# Editing a minibinder against a guanylate kinase-like domain

The surface this binder covers is mostly helical, with hydrophobic side chains set among charged ones and loops along its edges. It belongs to the guanylate kinase-like domain of human leucine-rich repeat and guanylate kinase domain-containing protein.

Target sequence: YPMLILAGPEACGKRELAHRLCRQFSTYFRYGACHTTRPPYFGEGDRVDYHFISQDVFDEMVNMGKFILTFSYGNHKYGLNRDTVEGIARDGLASCIHMEIEGVRSLKYSYFEPRYILVVPMNKEKYEGYLRRKGLFSRAEIEFAVSRVDLYIKINQNFPGYFDEVINADDLDVAYQKLSQLIR

Starting minibinder, 75 residues: SSDYEASLARKAELVSSLADVFAENGMDEEDFFFLLEAIYNNDEEVIEEFEKLVDGEMDYETFRKKLRAARRRRQ

In silico complex, binder last:
Amino acid sequence: YPMLILAGPEACGKRELAHRLCRQFSTYFRYGACHTTRPPYFGEGDRVDYHFISQDVFDEMVNMGKFILTFSYGNHKYGLNRDTVEGIARDGLASCIHMEIEGVRSLKYSYFEPRYILVVPMNKEKYEGYLRRKGLFSRAEIEFAVSRVDLYIKINQNFPGYFDEVINADDLDVAYQKLSQLIR
Amino acid sequence: SSDYEASLARKAELVSSLADVFAENGMDEEDFFFLLEAIYNNDEEVIEEFEKLVDGEMDYETFRKKLRAARRRRQ
Repeated sequence: YPMLILAGPEACGKRELAHRLCRQFSTYFRYGACHTTRPPYFGEGDRVDYHFISQDVFDEMVNMGKFILTFSYGNHKYGLNRDTVEGIARDGLASCIHMEIEGVRSLKYSYFEPRYILVVPMNKEKYEGYLRRKGLFSRAEIEFAVSRVDLYIKINQNFPGYFDEVINADDLDVAYQKLSQLIR
Repeated sequence: SSDYEASLARKAELVSSLADVFAENGMDEEDFFFLLEAIYNNDEEVIEEFEKLVDGEMDYETFRKKLRAARRRRQ
């Protein structure tokens, strides 16, 4: 039931904001790691950022009904495990989960009533430069991520109320101050 | 790999075009997400029709009818 969703494009800062929130407010929030068929990027931790699994294991979990939702992004699969969310709730905490818009759409059909926060960079050149400097993404992956910034902005504009709040991700310290204010 | 990167580059172009078409035409939510999903799943039937729209070979209302027909067939 208690669920906070940070939606936004790849590496926009939503992962860092989620971890930071869960560290500062650990008595209220726990980080909800999704499952993915994507291989980890350098610096990502298994069971910290995602549960990294093979396609075959993912398909088996789908057949067993393990996921509340699944979605595709960048030729890879993602899933939110029911046990993850229910385990956090049994501990009396809210789940803090980050995902792409496809996951948000799937979650809106569920019995959960999450709070949805859009985390989106407004300066695309700065965002692109940040992605290049991380050194974790190919040129095609960067172009793909940047193409989705306008998609998110237009969803928010054209579907009023789709996101409960919007946070400018251009400066993550400023973004975090906004996030911490919104959840109080 | 180069096949993976070519696939992503194509998807980036299609997503950029989708954002433009969405803004220009006020695409409804079901149509928007069906097309987005079709792009990511390499649904060539749907993508080929979308490319005709983007290239100016088809108007939006004709495309919308084809898109909705394709969605019904997949239900």

The binder's first helix runs from target N75 and E141, past F144 and L151, to K154 and F159. Its second helix reaches target I101, E102, R105 and Y162. All binder residues discussed here are numbered 40 or lower, and all target residues 72 or higher.

Every structure and outcome here is computed, and none has been checked by experiment. A script makes each design by editing the best one so far, which is called the template.

Design 1. R10K swaps one positive side chain for another on the first helix, where the arginine has no lasting contact with the target. Given R10K, the model would expect essentially unaltered binding, and the template stays. The lysine finds no partner either, which probably explains the indifference.

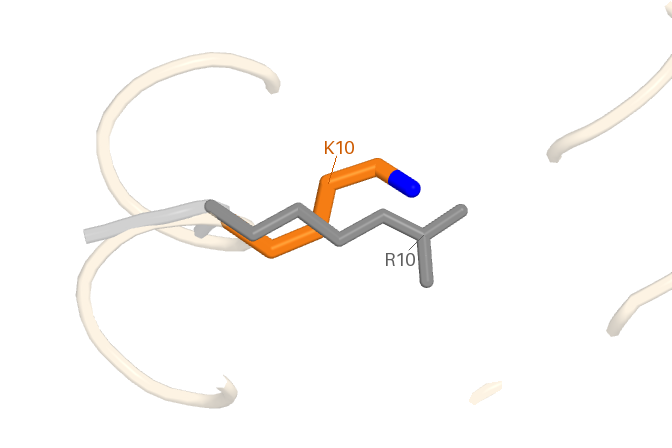
R10K has no target residue near enough to draw; close-ups show the old side chain in gray, the new one in orange and target residues in blue. The close-ups each come from a single predicted structure, whose polar contacts are dashed; the text counts only contacts that most of the models share.

Design 2. L18I+D20M changes a first-helix leucine that rests on target L151 and an aspartate that forms a salt bridge with target K154. When it comes to this pair, predicted binding gets worse, so it is dropped. Neither new residue holds a steady contact. The cost could come from the lost packing, the lost charge pair or both.

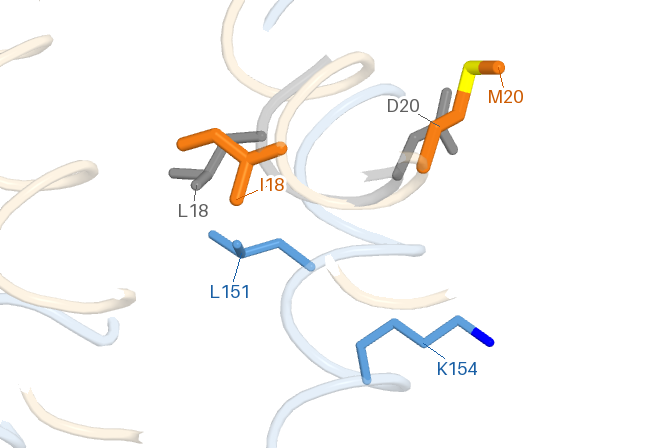
L18I+D20M with target L151 and K154.

Design 3. E5D shortens an acidic side chain early in the first helix that hydrogen-bonds to target S138. On this prediction, the edit would make binding little different, and it is not kept. Aspartate preserves the bond and also touches target A140, suggesting that either acid can serve here.

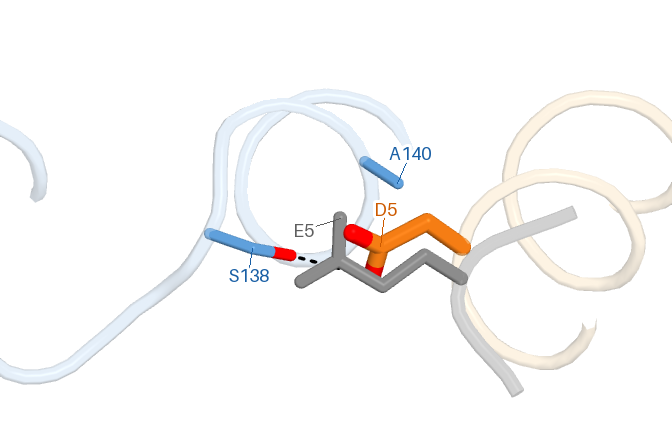
E5D with target S138 and A140.

Design 4. S7I+F22L edits both ends of the first helix. The serine hydrogen-bonds to target N75, and the phenylalanine lies against target K154, I155, N158 and F159. Looking at this pair, the computed verdict is strongly favorable, and it becomes the template. I7 has no steady partner, while L22 keeps the ring's neighbors except I155. Elsewhere, binder F32 gains target F159 and E29 gains Y162. A smaller residue at 22 may let the second helix settle better, but neither edit is tested alone.

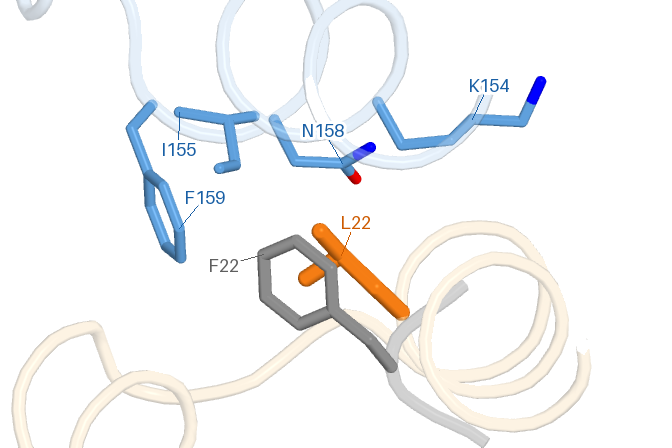
F22L with target K154, I155, N158 and F159.

Design 5. A12I enlarges a first-helix alanine that sits against target E143 and F144. Basically, the edit pushes predicted binding sharply downward, and it is discarded. Isoleucine also reaches target S147, but binder E5, K11 and V15 lose their holds on S138, F144 and S147, respectively. The added bulk probably wedges the helix out of a close fit.

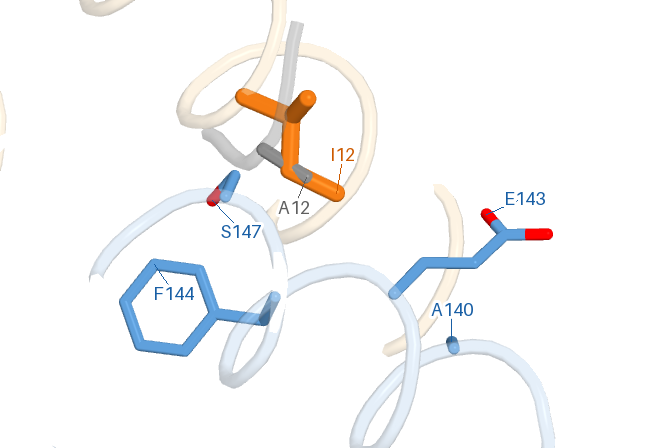
A12I with target A140, E143, F144 and S147.

Design 6. E30Q+F33E alters the second helix, where the glutamate only grazes target R105 and the phenylalanine nestles against I101, R105 and Y162. The modelled effect on binding is strongly unfavorable, so the template stands. Q30 brushes target Y109. E33 keeps R105 and hydrogen-bonds to Y109 and Y162, but loses I101. Polar bonds seem a poor substitute for the ring's packing, though E30Q may contribute.

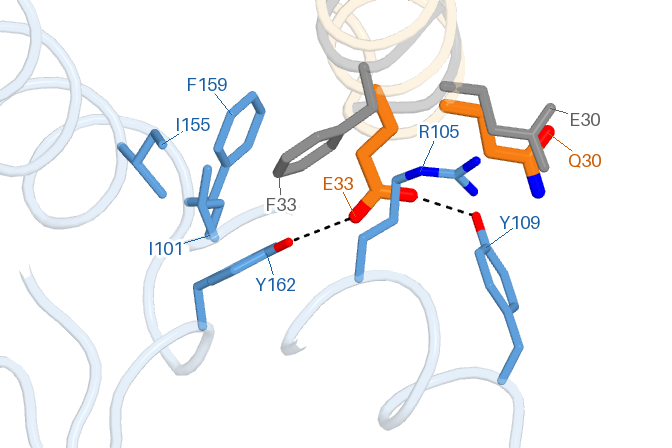
E30Q+F33E with target I101, R105, Y109 and Y162.

Design 7. A19W+F33E combines the same replacement of the ring with an edit to a first-helix alanine touching target D150 and L151. Given these edits, the model would expect greatly diminished binding, and both are dropped. The binder cannot be placed reliably, so there are no new contacts to interpret. Tryptophan may crowd the interface, but F33E is already suspect.

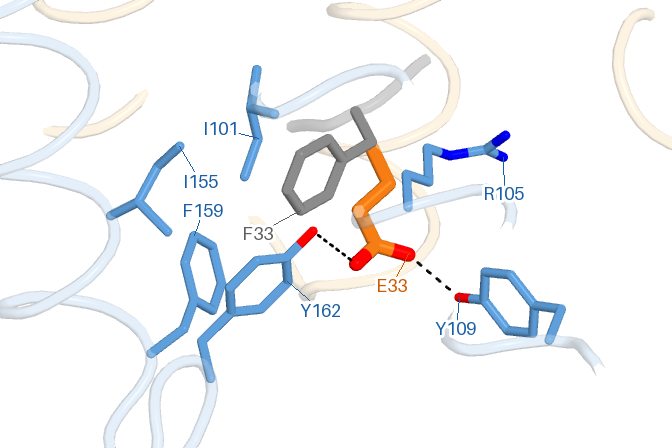
F33E with target I101, R105, I155 and Y162.

Design 8. S16T+F32V changes a first-helix serine that skims target S147 and a second-helix phenylalanine lying on target L151, I155 and F159. When it comes to this pair, predicted binding gets slightly better, and both edits join the template. T16 stays at the fringe, and V32 keeps only F159. Binder L22 now reaches target I155 and A19 reaches K154, so removing the ring may make room for the first helix. The two edits' shares cannot be separated.

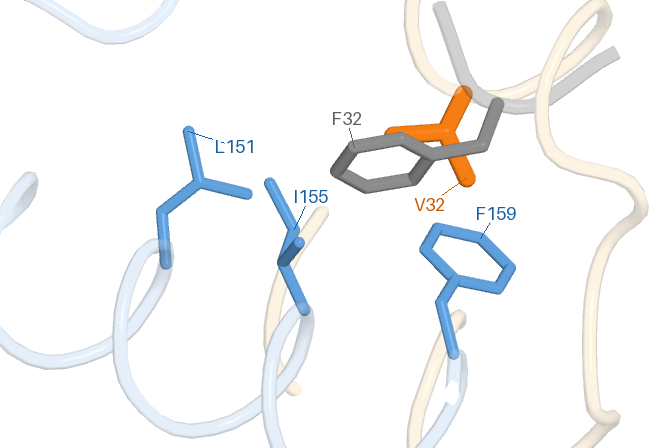
F32V with target L151, I155 and F159.

Design 9. Y40N replaces a second-helix tyrosine that, in the template, leans on target S72 and Y73 and hydrogen-bonds to the backbone of Y73 and G74. On this prediction, Y40N would make binding slightly stronger, and it is carried forward. Asparagine gives up those contacts for a hydrogen bond to target E102, which binder L36 now touches too. A short amide appears to suit this acidic partner.

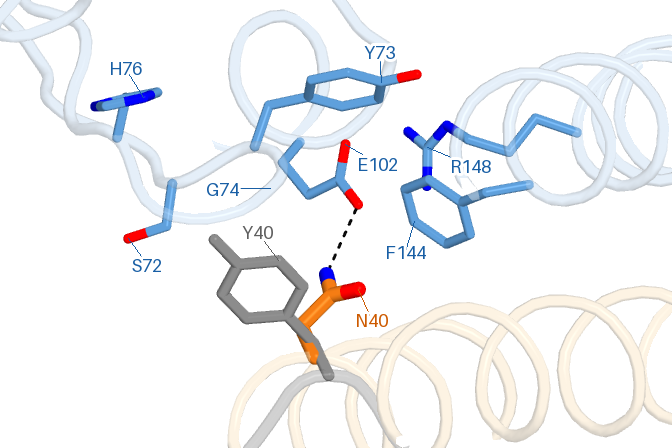
Y40N with target S72, Y73, G74 and E102.

Design 10. L22T+E29V edits the leucine against target K154, I155, N158 and F159, plus a second-helix glutamate that pairs with target R105 and touches F159 and Y162. Looking at these edits, the computed verdict is neutral, and neither is kept. T22 retains N158 and F159, while V29 retains only F159. The contacts do not explain why losing both packing and a salt bridge costs so little.

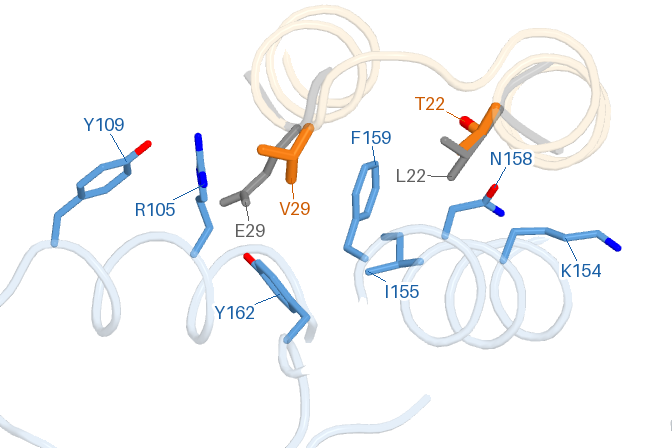
L22T+E29V with target R105, K154, I155, N158, F159 and Y162.

Design 11. V15D+A19R puts charges in the middle of the first helix. The valine contacts target S147, R148 and L151, and the alanine D150 and L151. Basically, the pair pushes expected binding far downward and is discarded. No trustworthy arrangement of the complex emerges. Although the target offers opposite charges nearby, covering L151 probably calls for compact, nonpolar side chains.

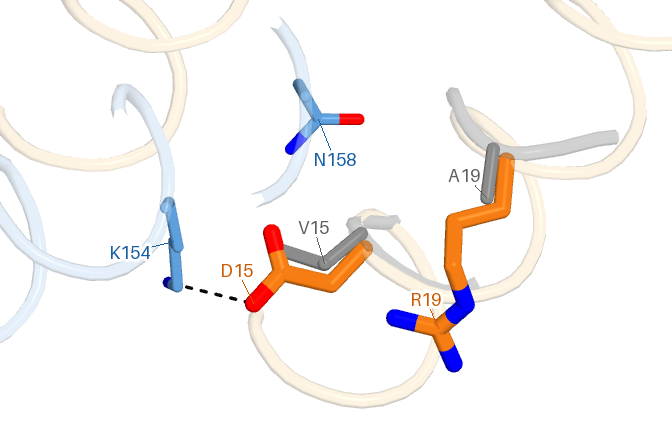
V15D+A19R, with the old binder laid onto the new pose, beside target K154 and N158.

Design 12. E30Y puts a ring in place of the second-helix glutamate that just reaches target R105. Its predicted effect on binding is roughly null, leaving the template unchanged. The tyrosine does settle against R105, but extra contact at this edge apparently adds little.

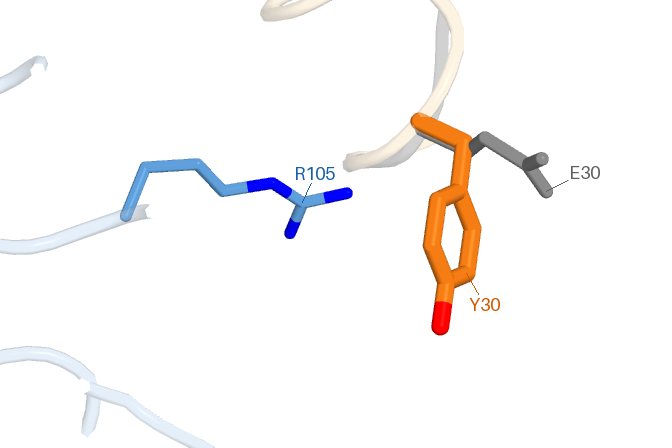
E30Y with target R105.

Design 13. Y4R+A12Y changes a first-helix tyrosine that touches target N75 and hydrogen-bonds to E141, along with the alanine against E143 and F144. Given this pair, the model would expect much diminished binding, so it is dropped. R4 has no steady contact, Y12 adds target S147, and binder L8 loses F144. This fits the crowding inferred for A12I, although losing Y4 may also hurt.

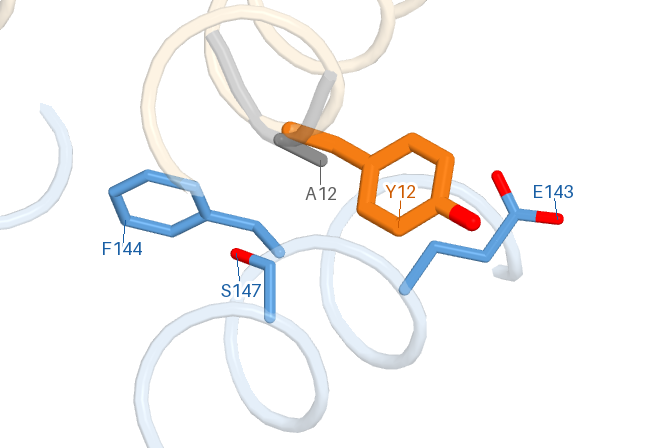
A12Y with target E143, F144 and S147.

Design 14. V15I+D28S enlarges the valine on target S147, R148 and L151 and replaces a loop aspartate that grazes F159. When it comes to these edits, predicted binding stays about where it was, as does the template. I15 keeps the valine's partners and adds target F144, while S28 remains marginal. Position 15 seems to have room for a slightly larger hydrophobic residue.

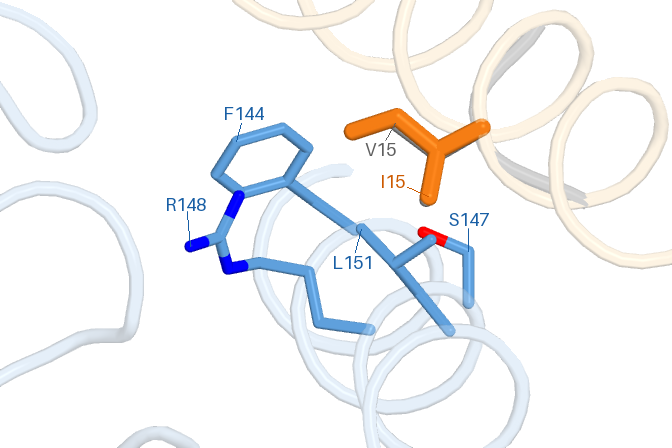
V15I with target F144, S147, R148 and L151.

Design 15. E5W+N40H replaces the glutamate that hydrogen-bonds to target S138 and the backbone of A140, and the asparagine bonded to E102. On this prediction, the pair would make binding weaker, and it is set aside. W5 lies across S138, A140 and E141 without those bonds, H40 bonds to target S72 instead of E102, and binder Y4 loses E141. Disrupted hydrogen bonding at either end could be responsible.

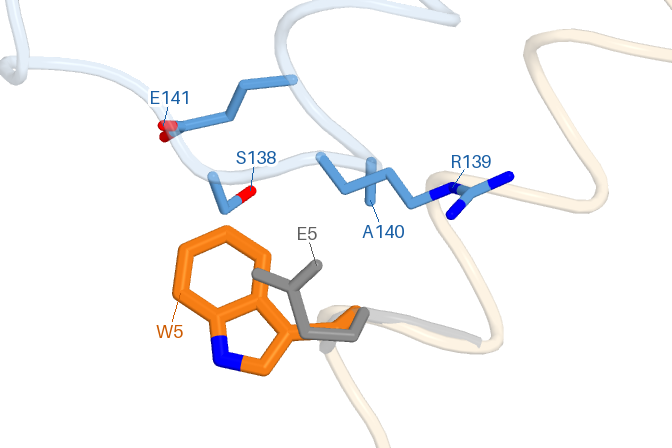
E5W with target S138, R139, A140 and E141.

Design 16. E5T+F33Q edits that same glutamate and the phenylalanine, which now rests on target I101, R105, I155 and Y162. Looking at this pair, the computed verdict is strongly unfavorable, and the template stands. T5 merely touches A140. Q33 hydrogen-bonds to R105 and Y162 but loses both isoleucines, and binder E29 loses its salt bridge to R105. As with F33E, lost hydrophobic packing is a likely cause, though E5T may share the blame.

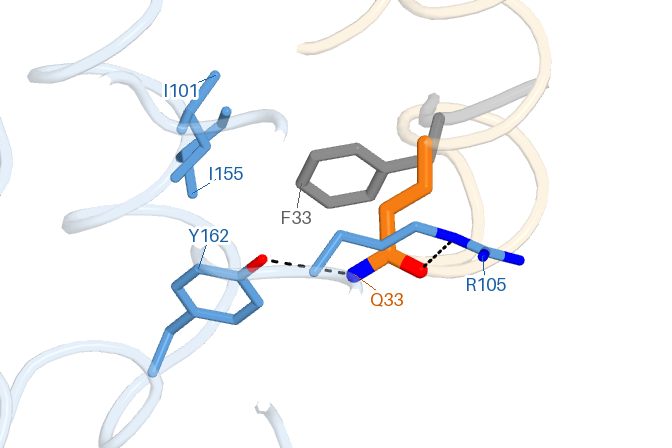
F33Q with target I101, R105, I155 and Y162.

The best overall is design 9, which carries S7I+S16T+F22L+F32V+Y40N. It is predicted to bind far better than the starting design, and its interface is modelled with confidence.

Final sequence: SSDYEAILARKAELVTSLADVLAENGMDEEDVFFLLEAINNNDEEVIEEFEKLVDGEMDYETFRKKLRAARRRRQ

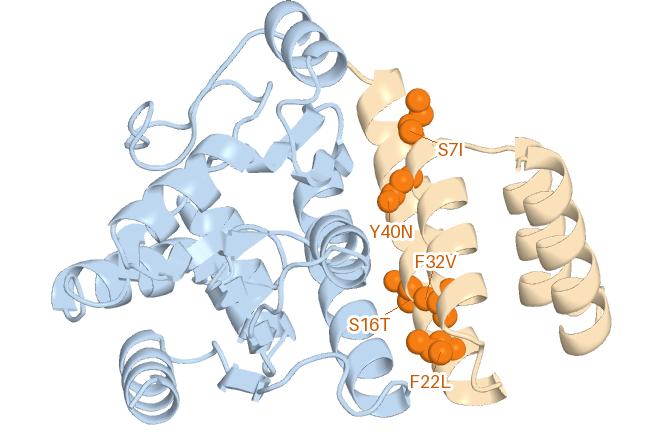
The whole final complex, with the target in pale blue, the binder in pale orange and side chains that differ from the start as orange spheres.

The predictions favor a close-fitting, nonpolar face on the first helix, with binder L8, A12, V15, L18 and A19 running along target F144 and L151. Position 12 does best as alanine, while 15 appears to accept valine or isoleucine. Near target I155 and F159, leucine at 22 and valine at 32 are favored over phenylalanines, though each arrives with a second edit. Position 33 seems to need its hydrophobic ring against target I101, R105 and Y162, since every design with a polar replacement, always alongside another edit, fares far worse.

At the ends of the interface, the predictions favor hydrogen bonds: Y4 to target E141, an acid at 5 to S138 and, more modestly, N40 to E102. They argue against bulk at 12, polar side chains at 33 and charges placed together at 15 and 19.